Learning what a DUF4142 domain-containing protein favors in a designed minibinder

The target was a DUF4142 domain-containing protein from Thauera, and the binder was a 69-residue minibinder.

Target sequence: MAPHLTLASLLLVFAAGMTAQVHAADQQASTLSREACALVRHDIDAVSARIREAMAEHAKVPMRAADYETLAAALDSHFEALHTNRPTAGTQRVQASVLLSDMRDSVALMRRAARLDARQLAVLRIEQDHRLYELLLKTLDCAETPPTPNTADTAISR
Starting binder sequence: MDKDEEEFRELLLEVFPYRSRRGSPDEKRGFAASAAKLFAVQNGFSPERTASLKRFAAELVEELIEEMR

This is the structural model for those sequences.
């Protein structure tokens, strides 16, 4: 089996198939495959959850350097996954790349900044970029496969 | 520039993404404003000092954005 051929075929199928099937106007800019979009939504939600959990765990006892480093490692894993599944075409390509790069720069600050308050501001910077990335995702067409039973179940459950 | 403004400036410069970005000034302005608010809350600033720090941050971020052009 040729891994390079399989990888290239997979990427081509995602890009070519989705672009050819999606509506034009607002979404000609960028379309993600159904699978990539689900992975992106998962990692975006995980970032929010991980930051909220860290804030809740440290509501009474401030985060120390090791706590920032633990959070940074978790977030970096999600940002790597988001980078893998980022929009690579269309009008959203540049903004997605900029936001992900900035969030990963902030992860580096969380790990290495000498001052704890600088590490805290790096988390704030991630929260702002993450919110902008969420908004960016709303402008993407996630190659919706009608009818997706899981989508209907999710909507019913809130 | 008072001691709180000096400390805020040093903090902002350490985390400011001036080297990694061009063409995203509104995001940088938003970050500076949010950083000033966070600093003000952490140091127990009155509303008046908070507004003063936000103005300082807005001026500082314009200098940083201009340096990145």
């Amino acid at each position: 089996m040729a891994p390079h051929l399989t990888l290239a075929s997979l990427l081509l199928v995602f890009a070519a198939g989705m672009t050819a099937q999606v509506h034009a106007a607002d979404q000609q800019a960028s379309t993600l495959s159904r699978e990539a979009c689900a992975l992106v939504r998962h990692d975006i939600d995980a970032v929010s959850a991980r930051i909220r959990e860290a804030m809740a765990e440290h509501a009474k006892v401030p985060m120390r350097a090791a706590d920032y480093e633990t959070l940074a490692a978790a977030l970096d894993s999600h940002f790597e996954a988001l980078h893998t599944n980022r929009p690579t075409a269309g009008t959203q390509r540049v903004q997605a790349s900029v936001l992900l790069s900035d969030m990963r720069d902030s992860v580096a600050l969380m790990r290495r900044a000498a001052r704890l308050d600088a590490r805290q501001l790096a988390v704030l910077r991630i929260e702002q970029d993450h919110r902008l990335y969420e908004l960016l995702l709303k402008t993407l067409d996630c190659a919706e496969t009608p009818p997706t039973p899981n989508t209907a179940d999710t909507a019913i459950s809130r | 520039m008072d001691k709180d403004e000096e400390e805020f400036r040093e903090l902002l410069l350490e985390v400011f993404p001036y080297r990694s970005r061009r063409g995203s000034p509104d995001e940088k302005r938003g970050f500076a404003a949010s950083a000033a608010k966070l600093f003000a809350v952490q140091n127990g600033f009155s509303p008046e000092r908070t507004a003063s720090l936000k103005r300082f941050a807005a001026e500082l971020v314009e200098e940083l954005i201009e340096e990145m052009r």

The structures were computed, and each change in binding was likewise a prediction, not a measurement.

The affinity conferred by L11I was predicted to trail that of the template, which was the starting design and stayed so. Leu11, on the binder's first helix, had packed against the target's Asp117, Ala118 and Leu121. The model could not place Ile11 reliably, so its contacts are unknown. Isoleucine is as greasy as leucine but branches closer to the backbone, so side-chain shape probably mattered here.

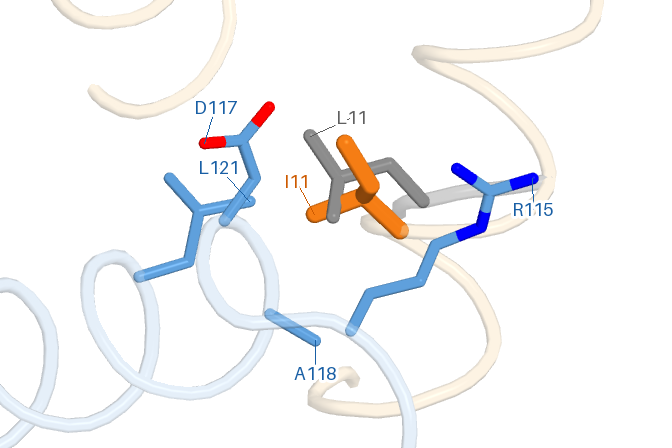
Close-up of L11I, with the old side chain in gray, the new one in orange and the target's Arg115, Asp117, Ala118 and Leu121 in blue. In every panel, a dashed line is a polar contact in that particular model; a bond that most other predictions lack is treated as absent in the text.

The predicted effect of A35L on affinity was detrimental, and the template was kept. Ala35 sat on the binder's second helix, against the target's Leu121. Leu35 had no dependable position in the model. Leucine is greasy enough for such a neighbor but much larger than alanine, so crowding is the likeliest explanation.

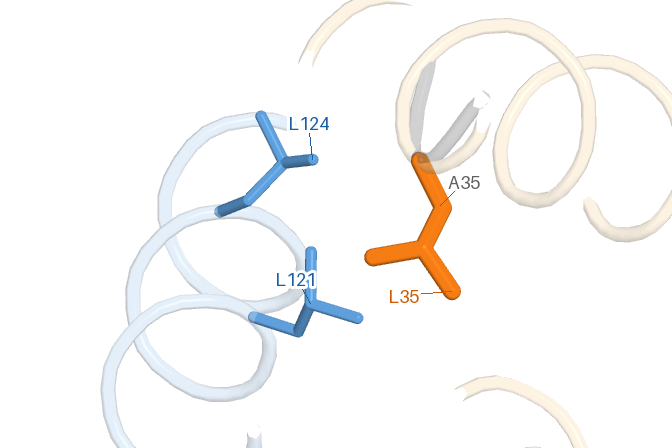
Close-up of A35L, laid onto the earlier design's pose, with the target's Leu121 and Leu124.

For this binder, the combination of R21P, Q42L and R69Q was predicted to hinder binding, and the template did not change. Arg21, in the loop after the first helix, had formed a salt bridge with the target's Asp102. Gln42, on the second helix, had hydrogen-bonded to the target's Gln120, while Arg69, at the chain's end, had no lasting contact. None of the replacements was placed with confidence. Proline and leucine cannot replace those polar side-chain interactions, which may explain the loss, though the three mutations were not separated.

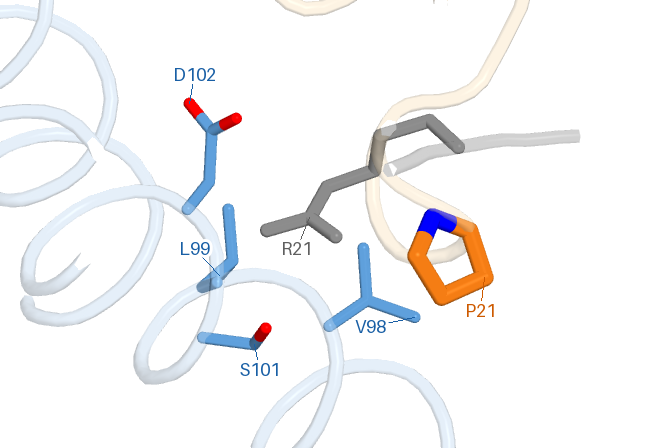
Close-up of R21P, laid onto the earlier design's pose, with the target's Val98, Leu99, Ser101 and Asp102.

Introducing R19F and S34Q into the binder was predicted to increase its affinity for the target by a large margin, and this double mutant became the template. Arg19, in the loop, had made no lasting contact; Phe19 came only marginally close to the target's Asp102, Asp105 and Ser106. On the second helix, Ser34 had packed on Leu124 and hydrogen-bonded to Gln128. Gln34 kept the bond to Gln128 and packed on Leu121 instead. The binder also shifted, bringing its Glu14 against the target's Ala114 and Arg115 and its Tyr18 against Ala108. Glutamine's longer polar side chain may have helped, but the gain belongs to the pair.

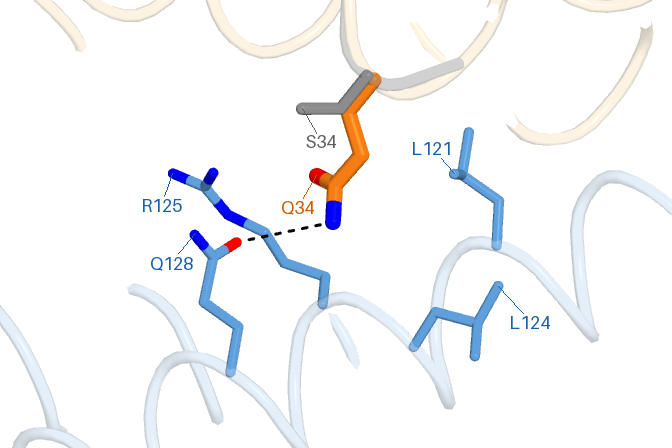
Close-up of S34Q, with the old binder laid onto the new pose and the target's Leu121, Leu124, Arg125 and Gln128.

The combination of Y18T, F19K and A35N was predicted to destabilize the complex with the target severely, so the template stayed in place. Tyr18, near the end of the first helix, had packed on the target's Ala108 and Leu109. Phe19 had touched Asp102, Asp105 and Ser106 lightly, and Ala35 had lain close to Leu121. The new side chains had no trustworthy placement. Threonine offers less greasy surface than tyrosine, and asparagine is more polar than alanine, so poorer packing is plausible. The share of each mutation is unknown.

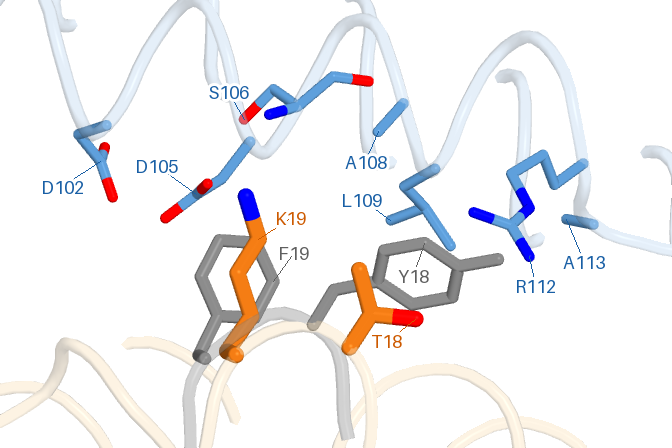
Close-up of Y18T and F19K, laid onto the earlier design's pose, with the target's Asp102, Asp105, Ser106, Ala108, Leu109, Arg112 and Ala113.

The affinity conferred by Q34N was predicted to trail that of the template by a wide margin, and the mutation was not kept. Gln34 had packed on the target's Leu121 and hydrogen-bonded to Gln128. Asn34 retained only a slight contact with Leu121. Elsewhere, the binder's Arg22 lost its salt bridge with Asp102. Asparagine has the same polar group on a shorter side chain, so reach was probably the problem.

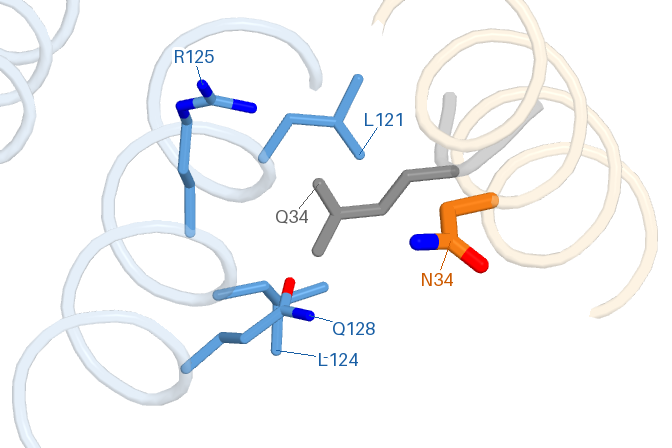
Close-up of Q34N, with the target's Leu121, Leu124, Arg125 and Gln128.

The predicted effect of E7A, L11Y and E14N together on affinity was strongly detrimental, and the template was retained. All three positions lie on the first helix. Glu7 had formed a salt bridge with the target's Arg115, Leu11 had packed on Arg115, Asp117 and Ala118, and Glu14's side chain had hydrogen-bonded to the backbone of Ala114. The model settled on no clear position for the replacements. Alanine has no charge or polar group to offer Arg115, a likely part of the loss, but the mutations were tested only together.

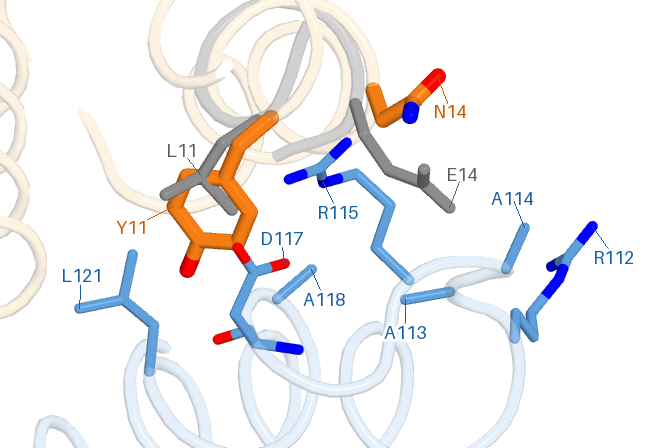
Close-up of E14N and L11Y, laid onto the earlier design's pose, with the target's Arg112, Ala113, Ala114, Arg115, Asp117, Ala118 and Leu121.

For this binder, F31I was predicted to help binding greatly, and it was carried into the template. Phe31, on the second helix, had packed on the target's Leu121 and Arg125; Ile31 kept only Arg125. Meanwhile the binder's Phe19 gained packing against Asp105 and Ser106. The smaller side chain may have given its surroundings room to settle, making up for the contact it lost.

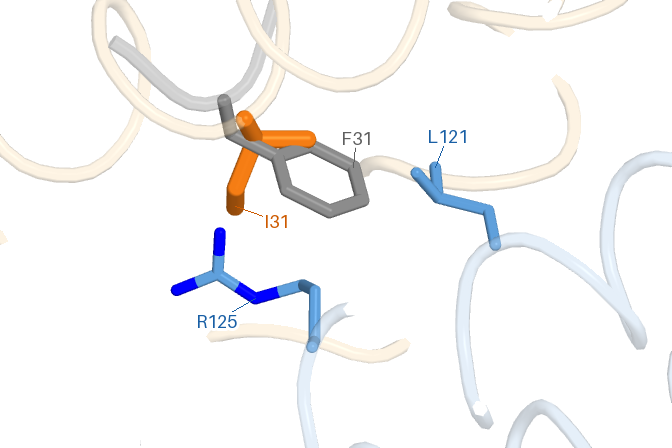
Close-up of F31I, with the target's Leu121 and Arg125.

Introducing V15F and Q42L into the binder was predicted to decrease its affinity for the target sharply, and the template remained. Val15, on the first helix, had packed on the target's Leu109, Ala118 and Leu121, and Gln42 had hydrogen-bonded to Gln120. Neither new side chain was placed reliably. Phenylalanine may have been too bulky for the valine site, and leucine cannot form the bond to Gln120; the pair leaves their contributions unresolved.

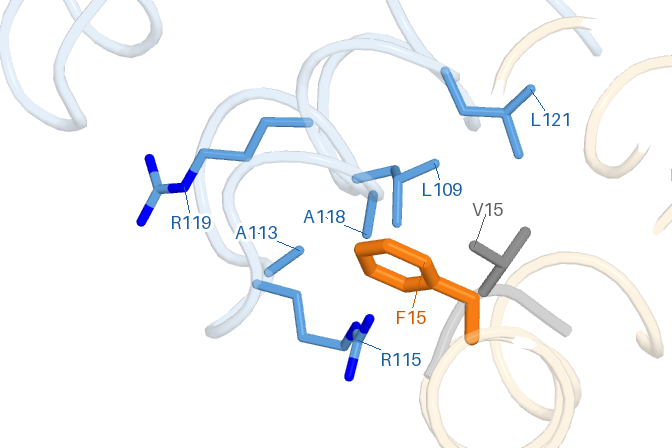
Close-up of V15F, laid onto the earlier design's pose, with the target's Leu109, Ala113, Arg115, Ala118, Arg119 and Leu121.

The combination of E14F, Q34K and L38F was predicted to destabilize the complex with the target badly, and none of it was adopted. Glu14 had hydrogen-bonded to the backbone of Ala114, Gln34 had hydrogen-bonded to Arg125, Gln128 and the backbone of Leu124, and Leu38 had packed on Gln120, Leu121 and Leu124. The new contacts could not be read from the model. Lysine's positive charge would be poorly suited to a site beside the target's Arg125, one possible reason among three mutations.

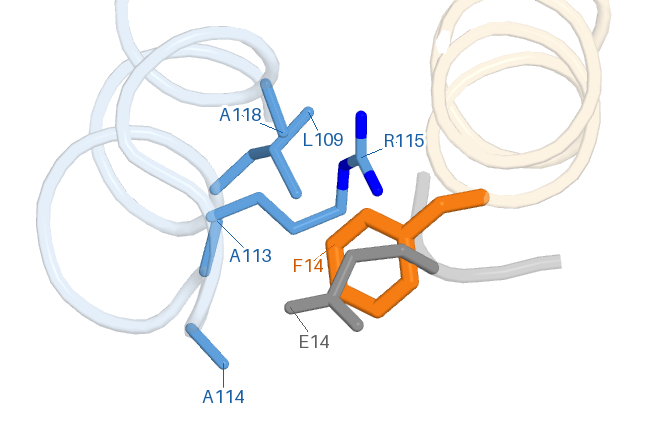
Close-up of E14F, with the target's Leu109, Ala113, Ala114, Arg115 and Ala118.

The affinity conferred by L38F alone was predicted to equal that of the template, near enough, and the template kept Leu38. Phe38 preserved the packing on the target's Gln120, Leu121 and Leu124 and added Asp117. The binder's Phe19 gained Leu121 and Ala122 but lost Asp105, and its Ile31 lost Arg125. These gains and losses may have offset one another, as either greasy side chain could cover this patch.

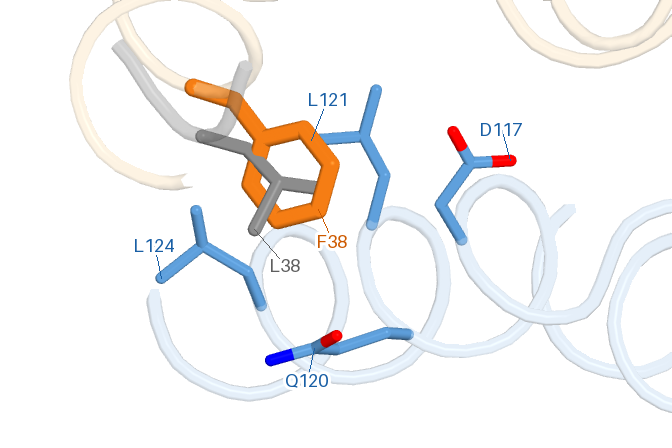
Close-up of L38F, with the target's Asp117, Gln120, Leu121 and Leu124.

The predicted effect of F19W on affinity was detrimental, and the template was unchanged. Phe19 had packed on the target's Asp102, Asp105, Ser106, Leu109 and Arg125. Trp19 hydrogen-bonded to Ser106 and packed on Leu109, Leu121, Ala122 and Arg125. However, the binder's Tyr18 lost Arg112, and its Gln34 lost hydrogen bonds to Arg125 and Gln128. The larger ring system probably disturbed its neighbors at a cost its own new contacts did not repay.

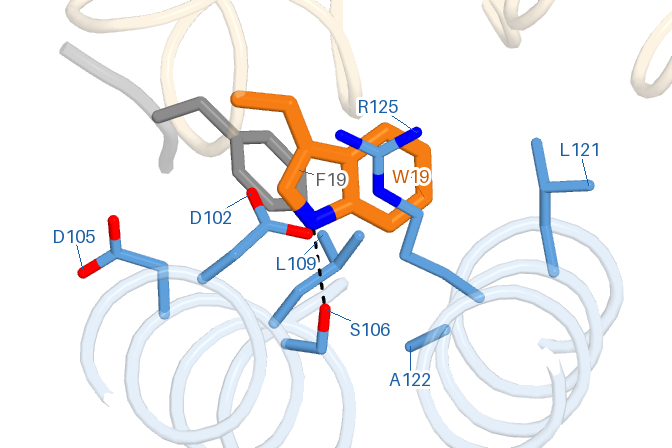
Close-up of F19W, with the target's Asp102, Asp105, Ser106, Leu109, Leu121, Ala122 and Arg125.

For this binder, the combination of E7Q, E27Q and L53I was predicted to help binding, and the triple mutant became the template. On the first helix, Gln7 replaced Glu7's salt bridge to the target's Arg115 with a hydrogen bond. On the second, Glu27 had made no lasting contact, whereas Gln27 hydrogen-bonded to Asp102. Residue 53, on the third helix, had no steady target contact before or after. The backbone of the binder's Ser20 also gained a hydrogen bond to Asp105. Removing a negative charge near Asp102 is a plausible benefit, but the improvement cannot be assigned to one mutation.

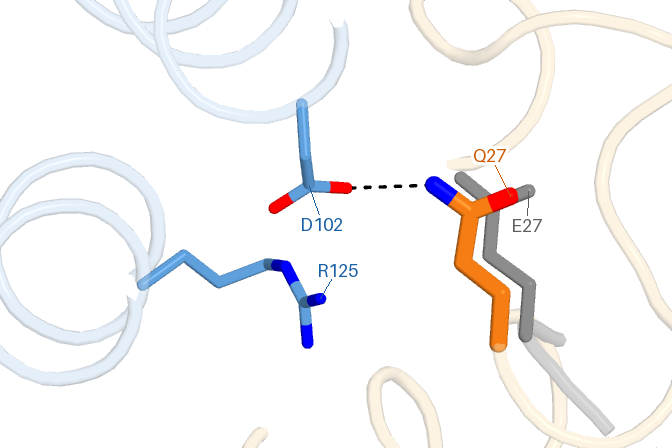
Close-up of E27Q, with the target's Asp102 and Arg125.

Introducing S20D into the binder was predicted to leave its affinity for the target about the same, so the template retained Ser20. In this loop, the backbone of Ser20 had hydrogen-bonded to the target's Asp105; Asp20 had no steady contact. The binder's Glu14 also lost its bond to the backbone of Arg115. Those losses would suggest weaker binding, so the contacts do not explain the neutral prediction.

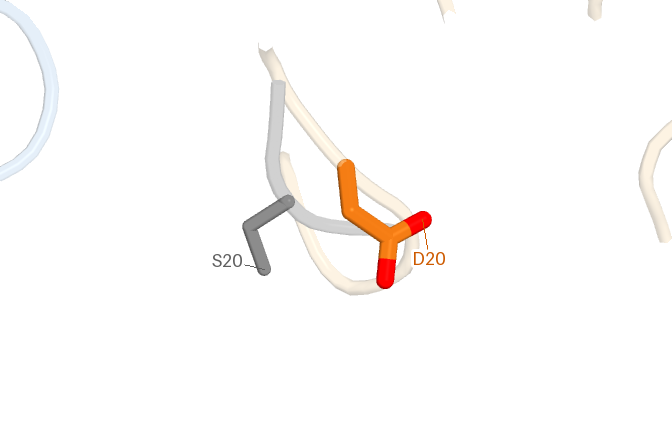
Close-up of S20D, with the old binder laid onto the new pose and no target residue close enough to be drawn.

The combination of L11V and Y18M was predicted to destabilize the complex with the target by a large margin, and the template was left alone. Leu11 had packed on the target's Asp117 and Ala118, and Tyr18 on Ala108, Leu109 and Arg112. Neither replacement had a dependable position. Valine is smaller than leucine and methionine lacks tyrosine's ring, so both sites may have packed less well, though the mutant does not show which mattered more.

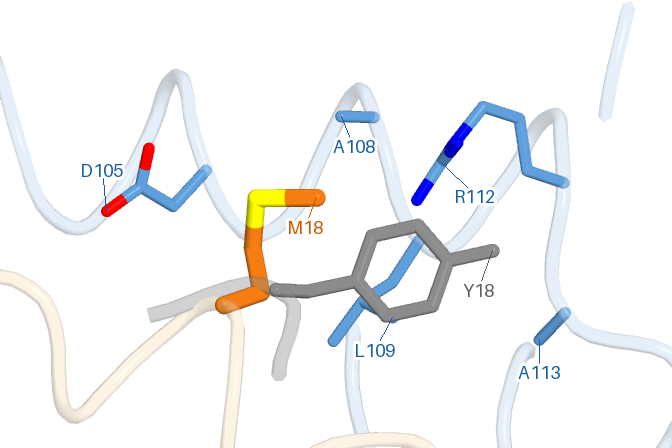
Close-up of Y18M, with the target's Asp105, Ala108, Leu109, Arg112 and Ala113.

The affinity conferred by F19H, Q27G and I31Y together was predicted to trail that of the template by far, and the template stood. His19 hydrogen-bonded to the target's Asp102 and packed on Asp105 and Ser106, but lost Phe19's contact with Leu109. Gly27 lost the hydrogen bond to Asp102. Tyr31 packed on Leu121 as well as Arg125, and the binder's Arg22 gained a salt bridge with Asp105. Against this, Ser20 lost its backbone bond to Asp105 and Gln34 its bond to Arg125. Glycine has no side chain to replace Gln27's bond, a probable contributor among the three.

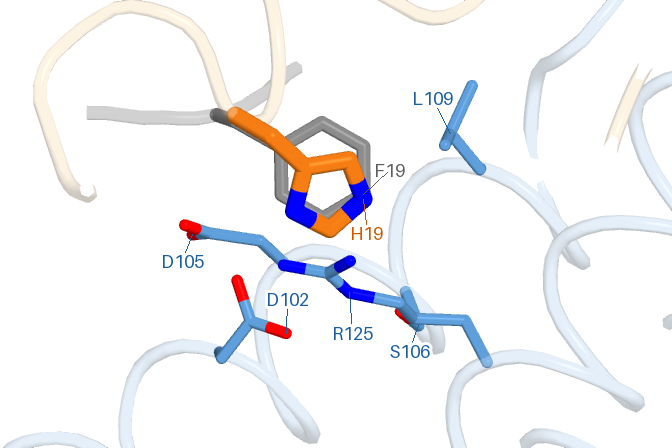
Close-up of F19H, with the target's Asp102, Asp105, Ser106, Leu109 and Arg125.

The predicted effect of G30Y and Q34F on affinity was strongly detrimental, and neither entered the template. On the second helix, Gly30 had only grazed the target's Arg125; Tyr30 packed on Arg125 and Gln128 and hydrogen-bonded to Gln128. Phe34 packed on Leu121, Leu124 and Gln128 but gave up Gln34's hydrogen bonds to Arg125 and Gln128. The binder's Ser20 and Gln27 also lost theirs to Asp105 and Asp102. Phenylalanine's inability to hydrogen-bond through its side chain may have contributed, but G30Y was not tested apart from it.

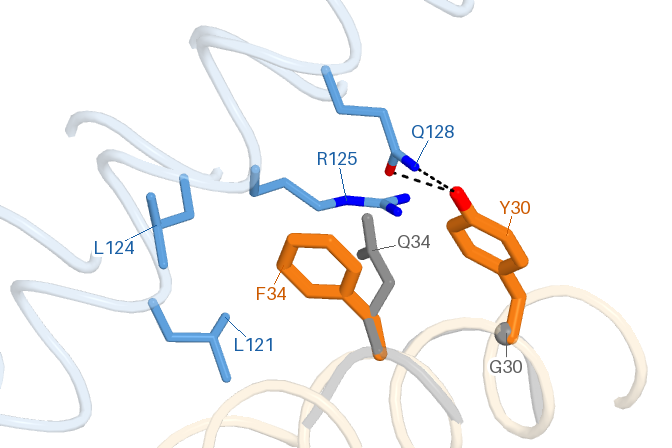
Close-up of Q34F and G30Y, with the old binder laid onto the new pose and the target's Leu121, Leu124, Arg125 and Gln128.

For this binder, the combination of L11I, E14L and V15S was predicted to hinder binding severely, and the template was not altered. Leu11 had packed on the target's Asp117 and Ala118, Glu14 had hydrogen-bonded to the backbone of Ala114 and Arg115, and Val15 had packed on Leu109, Ala118 and Leu121. The replacements were not modelled with confidence. Leucine cannot make Glu14's hydrogen bonds, and serine is a small, polar substitute for valine, so several losses may have combined.

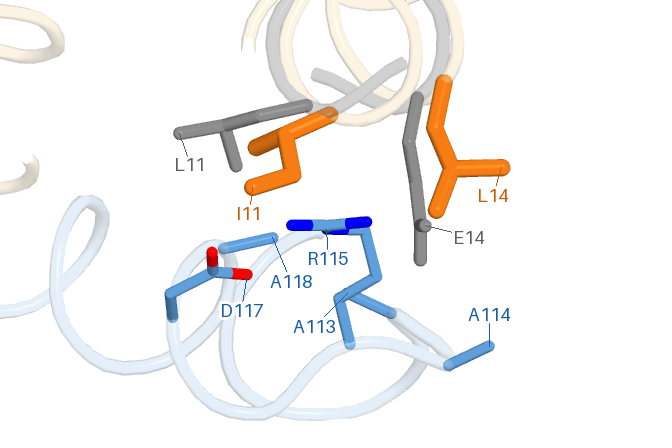
Close-up of E14L and L11I, laid onto the earlier design's pose, with the target's Ala113, Ala114, Arg115, Asp117 and Ala118.

Introducing E14A, Q34M and L38S into the binder was predicted to decrease its affinity for the target, and the template held. Ala14 made only faint contact with Leu109 and Arg115, without Glu14's backbone-directed hydrogen bonds. Met34 packed on Leu121, Leu124, Arg125 and Gln128 but lost the hydrogen bonds to the last two. Ser38 was left with a slight contact to Leu124, and the binder's Gln7 lost its bond to Arg115. Lost polar interactions and a smaller side chain at 38 could both have contributed.

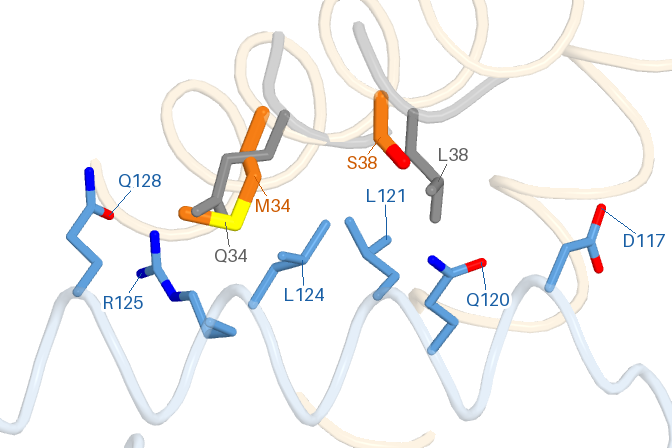
Close-up of Q34M and L38S, with the target's Asp117, Gln120, Leu121, Leu124, Arg125 and Gln128.

The best design overall was therefore the E7Q, E27Q and L53I mutant, which also carried R19F, S34Q and F31I. It was predicted to bind far better than the starting design.

Final binder sequence: MDKDEEQFRELLLEVFPYFSRRGSPDQKRGIAAQAAKLFAVQNGFSPERTASIKRFAAELVEELIEEMR

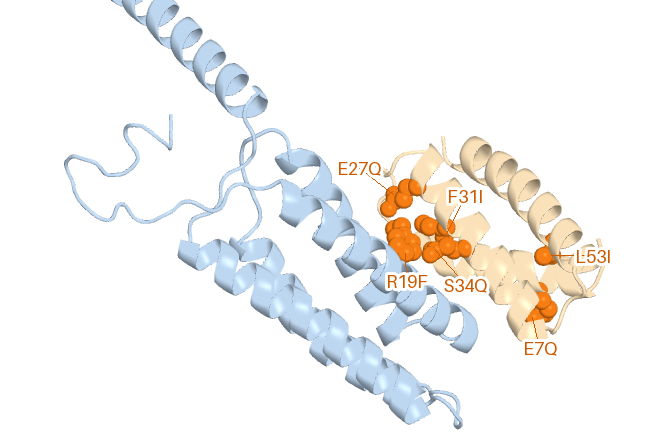
The whole final complex, with the target in pale blue, the binder in pale orange and the side chains that differ from the start shown as orange spheres.

For this target, the predictions favor a first helix that pairs greasy packing with polar contacts. Leucine is preferred at 11, where even isoleucine alone was predicted to be worse. Valine at 15 and tyrosine at 18 fit the greasy surface around the target's Leu109, though their replacements were tested only in combinations. Glutamate at 14 can bond to the backbone of Ala114 and Arg115; every mutant that replaced it was predicted to be worse, always with other mutations present. Position 7 should offer Arg115 a polar partner, and glutamine served in the best design.

In the loop, phenylalanine at 19 is favored over tryptophan, while lysine and histidine appeared only in losing combinations. On the second helix, glutamine at 34 has the clearest support: it can reach Gln128 and Arg125 while packing on Leu121, and shortening it to asparagine alone was predicted to be very costly. Position 35 should stay small, and isoleucine is strongly preferred to phenylalanine at 31. Position 38 needs a greasy side chain, with leucine and phenylalanine about equal. Glutamine at 27 and 42 can bond to Asp102 and Gln120, but neither position was isolated.

What to avoid, on these predictions, is extra bulk at 35, a shortened side chain at 34, and trading the polar contacts at 14 and 34 for greasy surface alone. More contact is no guarantee either: F19W gained new neighbors and was still predicted to bind less well.